Student: A methionine on an exposed strand marks this site on Oxidation resistance protein 1 from Encephalitozoon.

The target sequence is: MCAEDRQRCFLDSSLPSLPELRFSMIHNGKEYRNSILSGKVVTGLREALEDRYKYSTTWKLLFSTFEDGFSYRTFLESFEEDGWPFVLACKTREGELLGAFFEDRIRISRAVYGKPSTFLFTTAKNKAVQPEDISTDNELMIFTMSKNKEANIYCCPDFLAFGCSGEKFGLLINKSLLDGETYPIETFGNHPLASKSHFRISYIELWLIQI

The starting minibinder, 76 residues long, is: MEVEELFEKLLKKAKEGIKRKPRIIIIRIDDDVKLRIDIGPKGNIKIYLEVNKDIPPETIKEMAERLKEELEKELK

Backbone model:
Amino acid sequence: MCAEDRQRCFLDSSLPSLPELRFSMIHNGKEYRNSILSGKVVTGLREALEDRYKYSTTWKLLFSTFEDGFSYRTFLESFEEDGWPFVLACKTREGELLGAFFEDRIRISRAVYGKPSTFLFTTAKNKAVQPEDISTDNELMIFTMSKNKEANIYCCPDFLAFGCSGEKFGLLINKSLLDGETYPIETFGNHPLASKSHFRISYIELWLIQI
Amino acid sequence: MEVEELFEKLLKKAKEGIKRKPRIIIIRIDDDVKLRIDIGPKGNIKIYLEVNKDIPPETIKEMAERLKEELEKELK
Repeated sequence: MCAEDRQRCFLDSSLPSLPELRFSMIHNGKEYRNSILSGKVVTGLREALEDRYKYSTTWKLLFSTFEDGFSYRTFLESFEEDGWPFVLACKTREGELLGAFFEDRIRISRAVYGKPSTFLFTTAKNKAVQPEDISTDNELMIFTMSKNKEANIYCCPDFLAFGCSGEKFGLLINKSLLDGETYPIETFGNHPLASKSHFRISYIELWLIQI
Repeated sequence: MEVEELFEKLLKKAKEGIKRKPRIIIIRIDDDVKLRIDIGPKGNIKIYLEVNKDIPPETIKEMAERLKEELEKELK
């Protein structure tokens, strides 16, 4: 009688929803209010997670270009924090939000690694042409691994990438932390995550999902 | 917004989204409407549609069923 009368919905019986639990995004022991991730995007990402991560009450900020600067070394060192999994988010100069979820601590390696749980996400609808189209928070797309258990993360001294096919990547972040690339990759079955294949990055955030 | 206008807006956005071949699409219109589409490996679809508008529940169910039918055609 209460809330159900005010919210009209159709549900496929197999789709779970988030529990009515408190949820916090934390930096230095305090609620962090400067995230590039909006509540709508965070809710959408949480709803897409496996149960063991979905019900986490806390995401911890491990790295932010706004807070910590643009050092690739500092970014990579942030993965020395105990725990996994991670959400890496990028906000482009055009205001598009995109990134990856993954369970692997990133380190420089000659080998490609990564678990099948890795997925890419974007709120980009290509270019906004109308004021209502500028709100990237209203559309979230998630690209999971579309086939078998391929390695999906490559990190070298010059860049970090997710989804590798020859010399093209589903998502690439340059060591400058200011430039990225995105291409369609069969690993994730994704289209480009941004309106441009080569894009400028305004902000990067790395979040730890605490269990 | 009228029911048919809402349906057409949701369908247009969803059709554009499924062409990008994601596993999950979440579309919000204002604070009132949320559409989540889960796309299975064989093209089967699960739909979650929330509407915080003065629209009868049966009409919302019919809208969701219409959306599912149209989107499954796009995936075939």

How do they meet?

Tutor: All structures and outcomes here are computed, not measured. The binder's first strand pairs with the target strand bearing that methionine, M141, while its third pairs with the target's N-terminal segment. Each variant is built on the best design so far, called the reference, and compared with it.

Student: Binder R23 pairs with target I142 and touches T144, while binder K46 meets target D12, S14 and L15. What does R23L/K46R do?

Tutor: The modelled interface deteriorates sharply. No reliable pose emerges, so contacts cannot explain why.

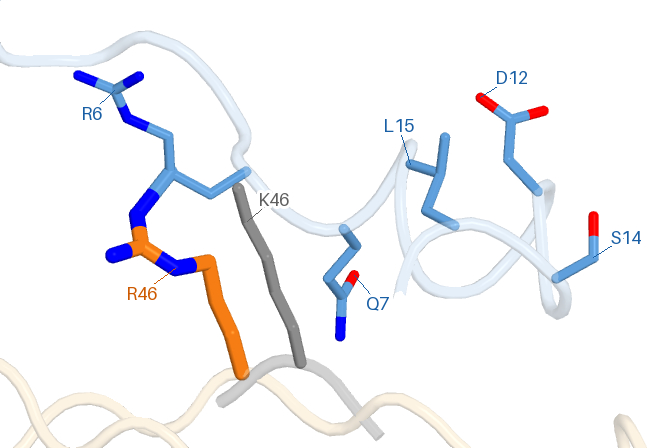
K46R is shown with the old side chain gray, the new one orange, and target residues including D12, S14 and L15 blue. Here and below, any dashes link polar atoms that lie close in one sampled model; the text goes by what most predictions agree on, which may be fewer bonds.

Student: And I27Y/V51D? Binder I27 rests against target E139, and binder V51 pairs with target R8.

Tutor: It is a poorer predicted binder, with uncertain placement. Aspartate may suit the third strand less than valine does.

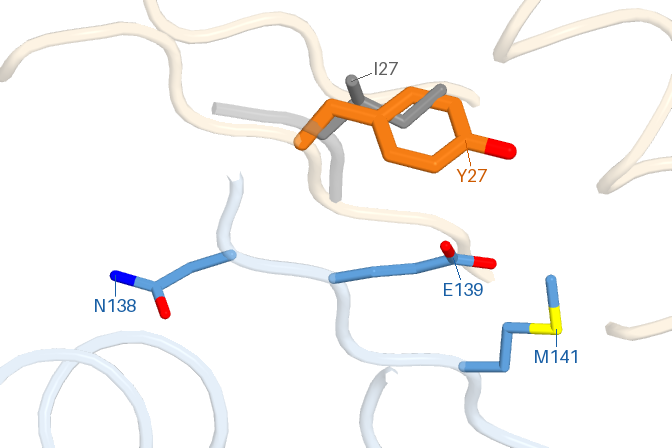
I27Y appears with target N138, E139 and M141.

Student: I27R/A64Y changes that E139 contact again, plus a second-helix alanine against target F10.

Tutor: This is predicted to weaken binding greatly. The pose is unresolved, though tyrosine might crowd a space that fits alanine.

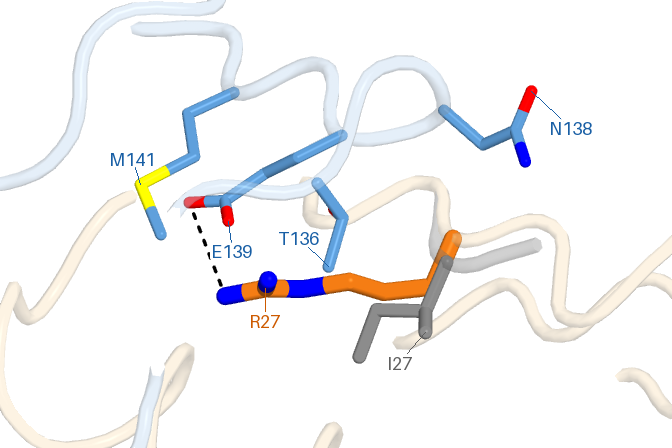
I27R is drawn with target N138, E139 and M141.

Student: What about E16W/K21T? Binder E16 has no lasting partner, and binder K21 only grazes target F143 and G189.

Tutor: The modelled interface deteriorates badly, leaving no dependable pose. Such sparse contacts don't explain it.

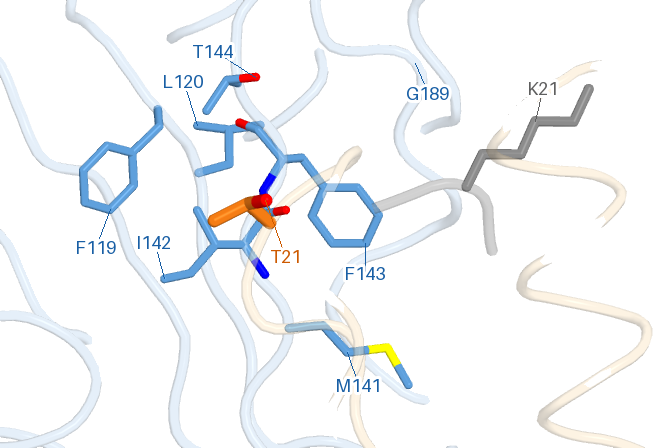
K21T is overlaid on the reference pose, near target F143 and G189.

Student: Binder R20, on the first helix, touches target M141 and H191 and hydrogen-bonds to the A124 and P192 backbones. Binder K34 salt-bridges target E47. How does R20E/K34V fare?

Tutor: It is a far poorer predicted binder and cannot be placed reliably. Losing both sets of polar contacts may contribute.

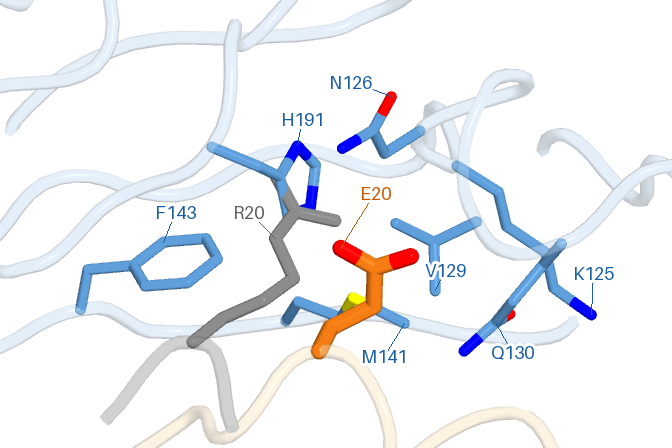
R20E appears beside target M141, F143 and H191.

Student: I26V/Y48E alters an isoleucine against target G44 and L140, and a tyrosine against target L11 and L15.

Tutor: Predicted binding weakens greatly, without a settled pose. Both replacements remove nonpolar surface, a plausible cost.

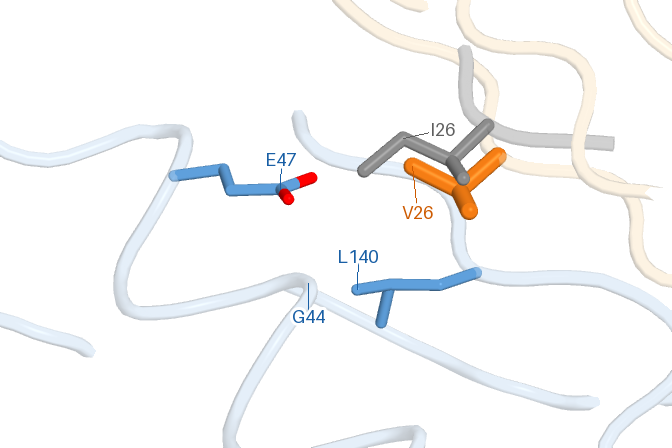
I26V is shown with target G44, E47 and L140.

Student: R23Y/R28E changes both ends of the first strand, by target T144 and by target K40 and N138.

Tutor: The modelled interface deteriorates severely. Glutamate near lysine sounds attractive, but no trustworthy pose supports that pairing.

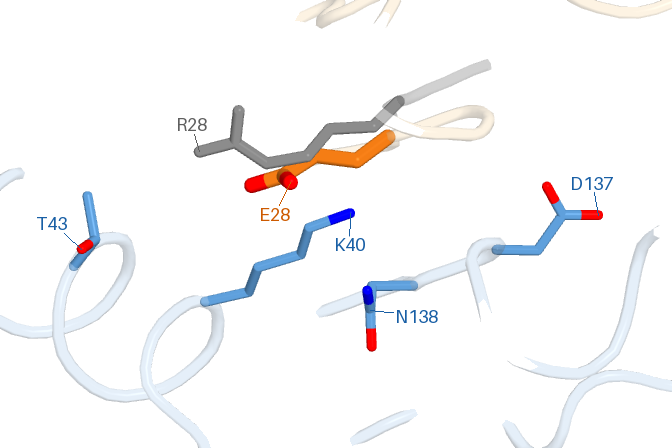
R28E is drawn with target K40, D137 and N138.

Student: And R23G/Y48R, replacing the side chains against target T144, L11 and L15?

Tutor: That gives a much poorer predicted binder with no clear placement. Glycine may loosen the strand, and arginine may suit the leucines poorly.

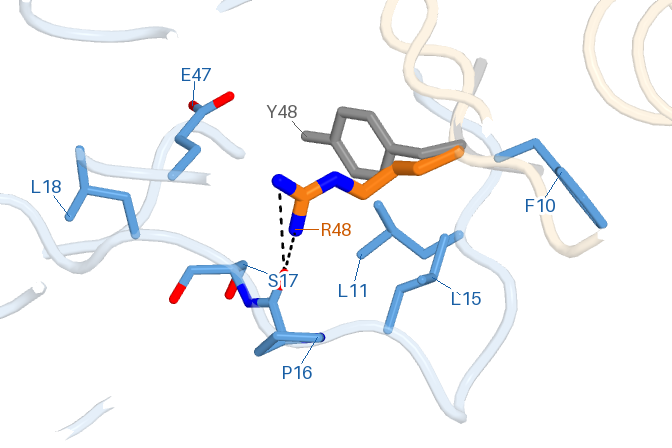
Y48R appears with target F10, L11, L15 and P16.

Student: Binder D38 touches target L15, and binder L49 pairs with target F10. What follows from D38T/L49V?

Tutor: Predicted binding is about unchanged, so the reference stays. Binder T38 has no stable partner, binder V49 pairs with target C9, and hydrogen bonds to target D12, S14 and E47 disappear. This edge apparently tolerates some rearrangement.

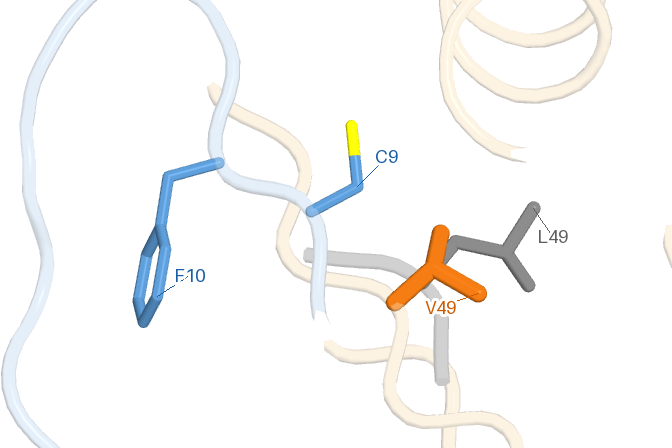
L49V is shown beside target C9 and F10.

Student: R20Y/R23Y puts rings where arginines meet target M141, H191 and T144.

Tutor: It is predicted to weaken binding substantially. Without a credible pose, the cause remains open.

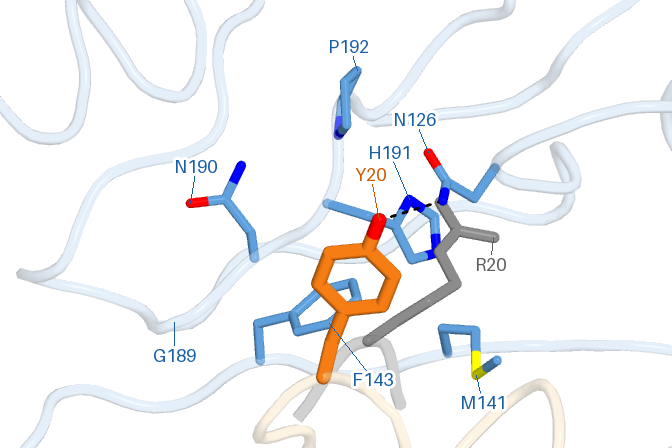
R20Y appears with target M141, F143 and H191.

Student: What of R20K/R28H, at the arginines against target M141 and H191, and target K40 and N138?

Tutor: The modelled interface improves, making this the reference. Binder K20 keeps the packing without arginine's hydrogen bonds, while binder H28 still touches target K40 and pairs with N138. The pose shifts: binder I47 now pairs with target L11, binder Y48 reaches target F10, and binder K13 loses its salt bridge to target E139. Shorter side chains may allow a better overall seating.

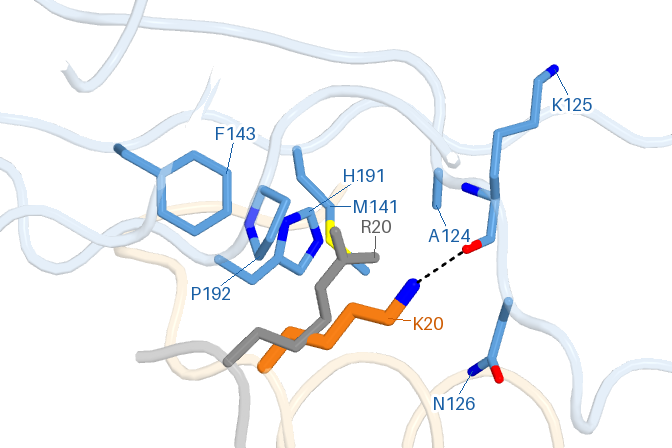
R20K is drawn with target A124, M141, H191 and P192.

Student: Binder I24 pairs with and leans on target I142, and binder K61 touches target C9. What does I24V/K61P do?

Tutor: It makes a far poorer predicted binder, with no reliable pose. Proline probably disrupts the second helix, although valine's effect isn't separated.

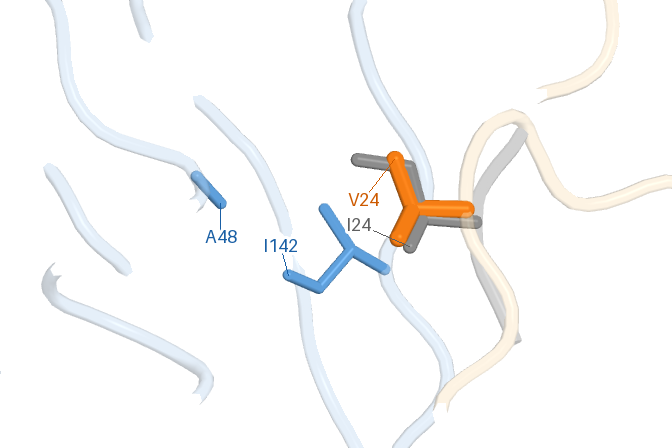
I24V appears with target A48 and I142.

Student: I47L/V51E changes third-strand residues whose backbones pair with target L11 and Q7.

Tutor: The modelled interface deteriorates sharply. Binder E51 keeps its pairing, but binder L47 only brushes target L11 and D12. The original beta-branched side chains may hold this strand in shape better.

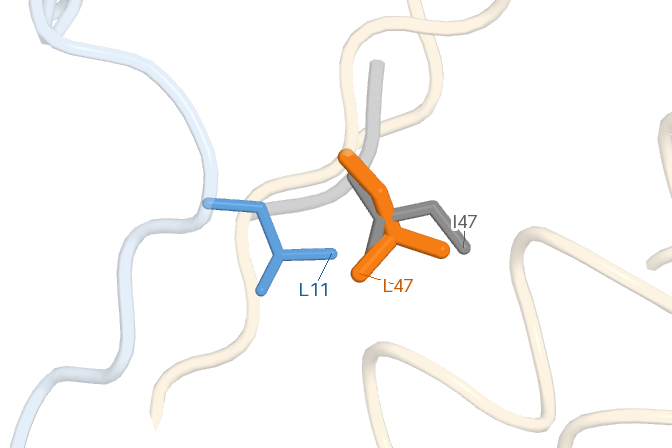
I47L is shown beside target L11.

Student: And I25M/I60M? The first isoleucine scarcely reaches target L140, and the second touches target Q7.

Tutor: Predicted binding holds roughly level, and neither is kept. Binder M25 reaches target M141 and binder M60 meets target C9, but other second-helix contacts vanish, perhaps offsetting the gains.

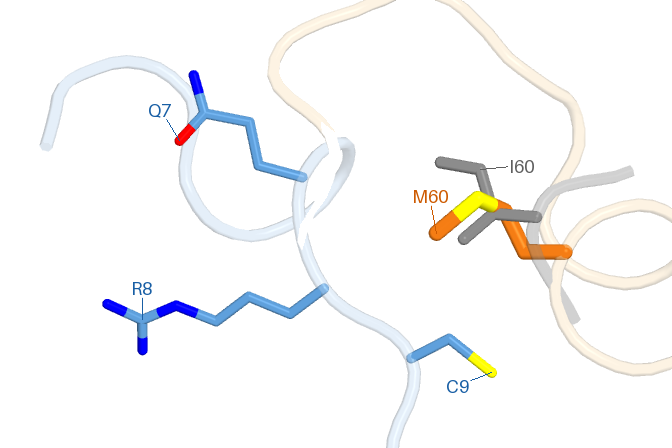
I60M appears with target Q7, R8 and C9.

Student: K20M/H28F replaces the lysine against target M141 and H191, and the histidine against target K40.

Tutor: This is predicted to strengthen binding and becomes the reference. Binder M20 keeps those partners, and binder F28 adds packing against target N138. The salt bridge to target E139 and a hydrogen bond to S14 return. Nonpolar side chains plausibly fit better against methionine and lysine's hydrocarbon stem, though neither replacement is isolated.

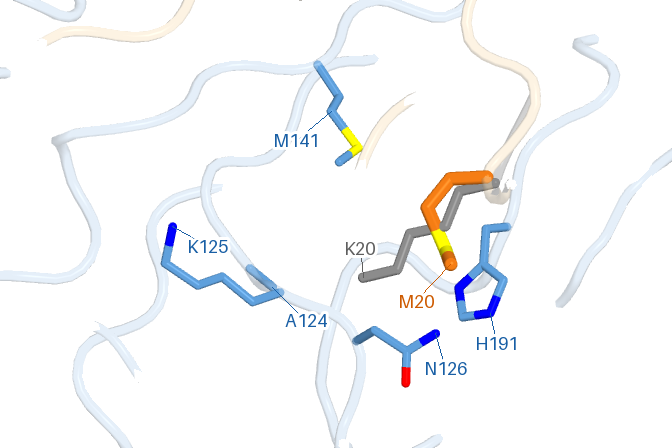
K20M is drawn with target M141 and H191.

Student: How about M20E/K34L, changing that methionine against target M141 and the lysine bridging to target E47?

Tutor: The modelled interface deteriorates greatly. Binder E20 keeps its neighbours and adds target N126, but binder L34 cannot form the bridge, and the pairing with target L11 is lost. Like charges also approach elsewhere. As with R20E/K34V, either the acid or the missing bridge could be responsible.

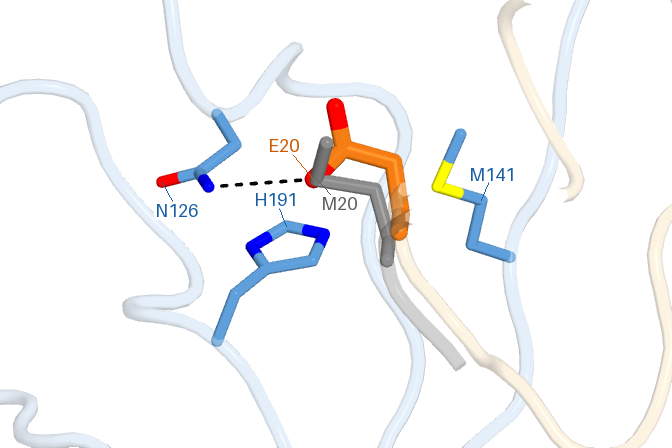
M20E appears with target N126, M141 and H191.

Student: Binder R23 still meets target I142 and T144, and binder P57 touches target Q7. What does R23S/P57Q give?

Tutor: A better predicted binder, which becomes the reference. Binder S23 keeps the strand pairing and hydrogen-bonds to both the side chain and backbone of target T144. Binder Q57 bonds through its backbone to target Q7 and through its side chain to the target R8 backbone. Serine's short reach and a backbone NH that proline lacks may both help.

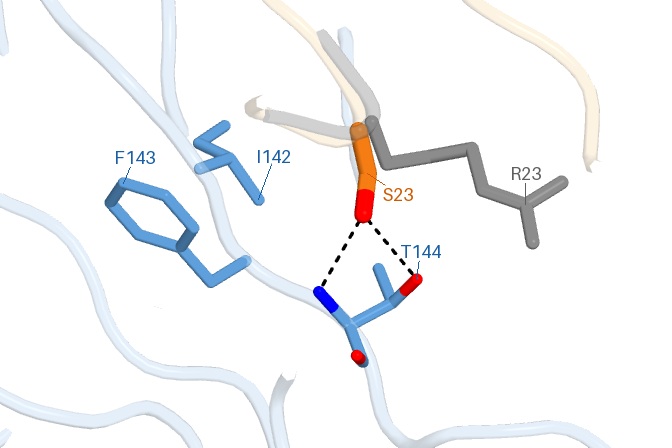
R23S is shown with target I142, F143 and T144.

Student: Binder G17 grazes target M141, while binder D30 bonds through its backbone to target K40 and lies near the target's acidic D137. What about G17R/D30G?

Tutor: The modelled interface is about as good, so the reference stands. Binder G30 keeps the bond without the repulsion. Binder R17 touches target M141 and bridges to E139 but approaches the positive K125, and a bridge to target D12 is lost. These effects may cancel.

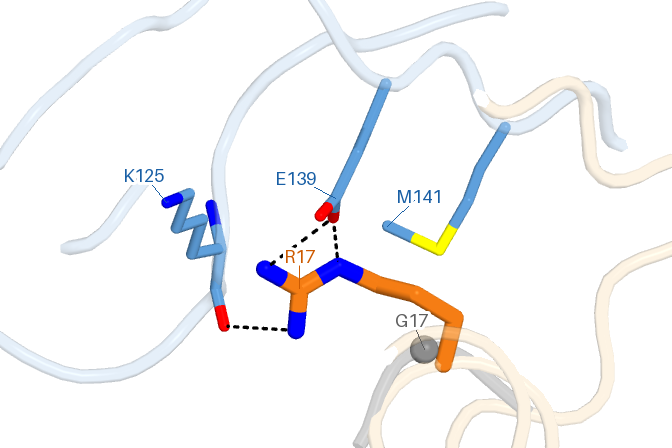
G17R appears with target K125, E139 and M141.

Student: Which design comes out best overall?

Tutor: The one carrying R20M/R23S/R28F/P57Q, a far better predicted binder than the start, with a confidently modelled interface.

Its sequence is: MEVEELFEKLLKKAKEGIKMKPSIIIIFIDDDVKLRIDIGPKGNIKIYLEVNKDIPQETIKEMAERLKEELEKELK

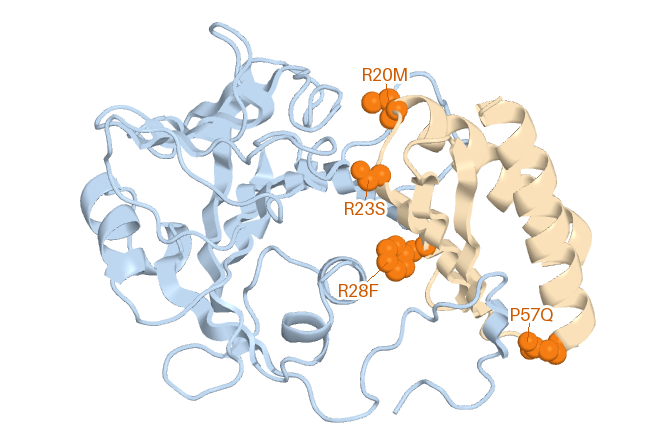
The whole complex shows the target pale blue, the binder pale orange, and side chains differing from the start as orange spheres.

Student: So what does this target want?

Tutor: The predictions favor backbone pairing along two edges: binder positions 23, 24, 26 and 28 with target I142, L140 and N138, and binder 47, 49 and 51 with target L11, C9 and Q7. On the binder, they favor methionine at 20 and phenylalanine at 28 for packing, with serine at 23 and glutamine at 57 for hydrogen bonds. They also favor keeping the binder's branched I24, I26, I47 and V51, aromatic Y48, and positive K34 opposite target E47.

They disfavor variants with acids at binder 20, 28, 48 or 51, leucine, tyrosine or glycine at 23, tyrosine at 64, or proline inside the second helix. Because the replacements come in pairs, each single-position preference remains an inference.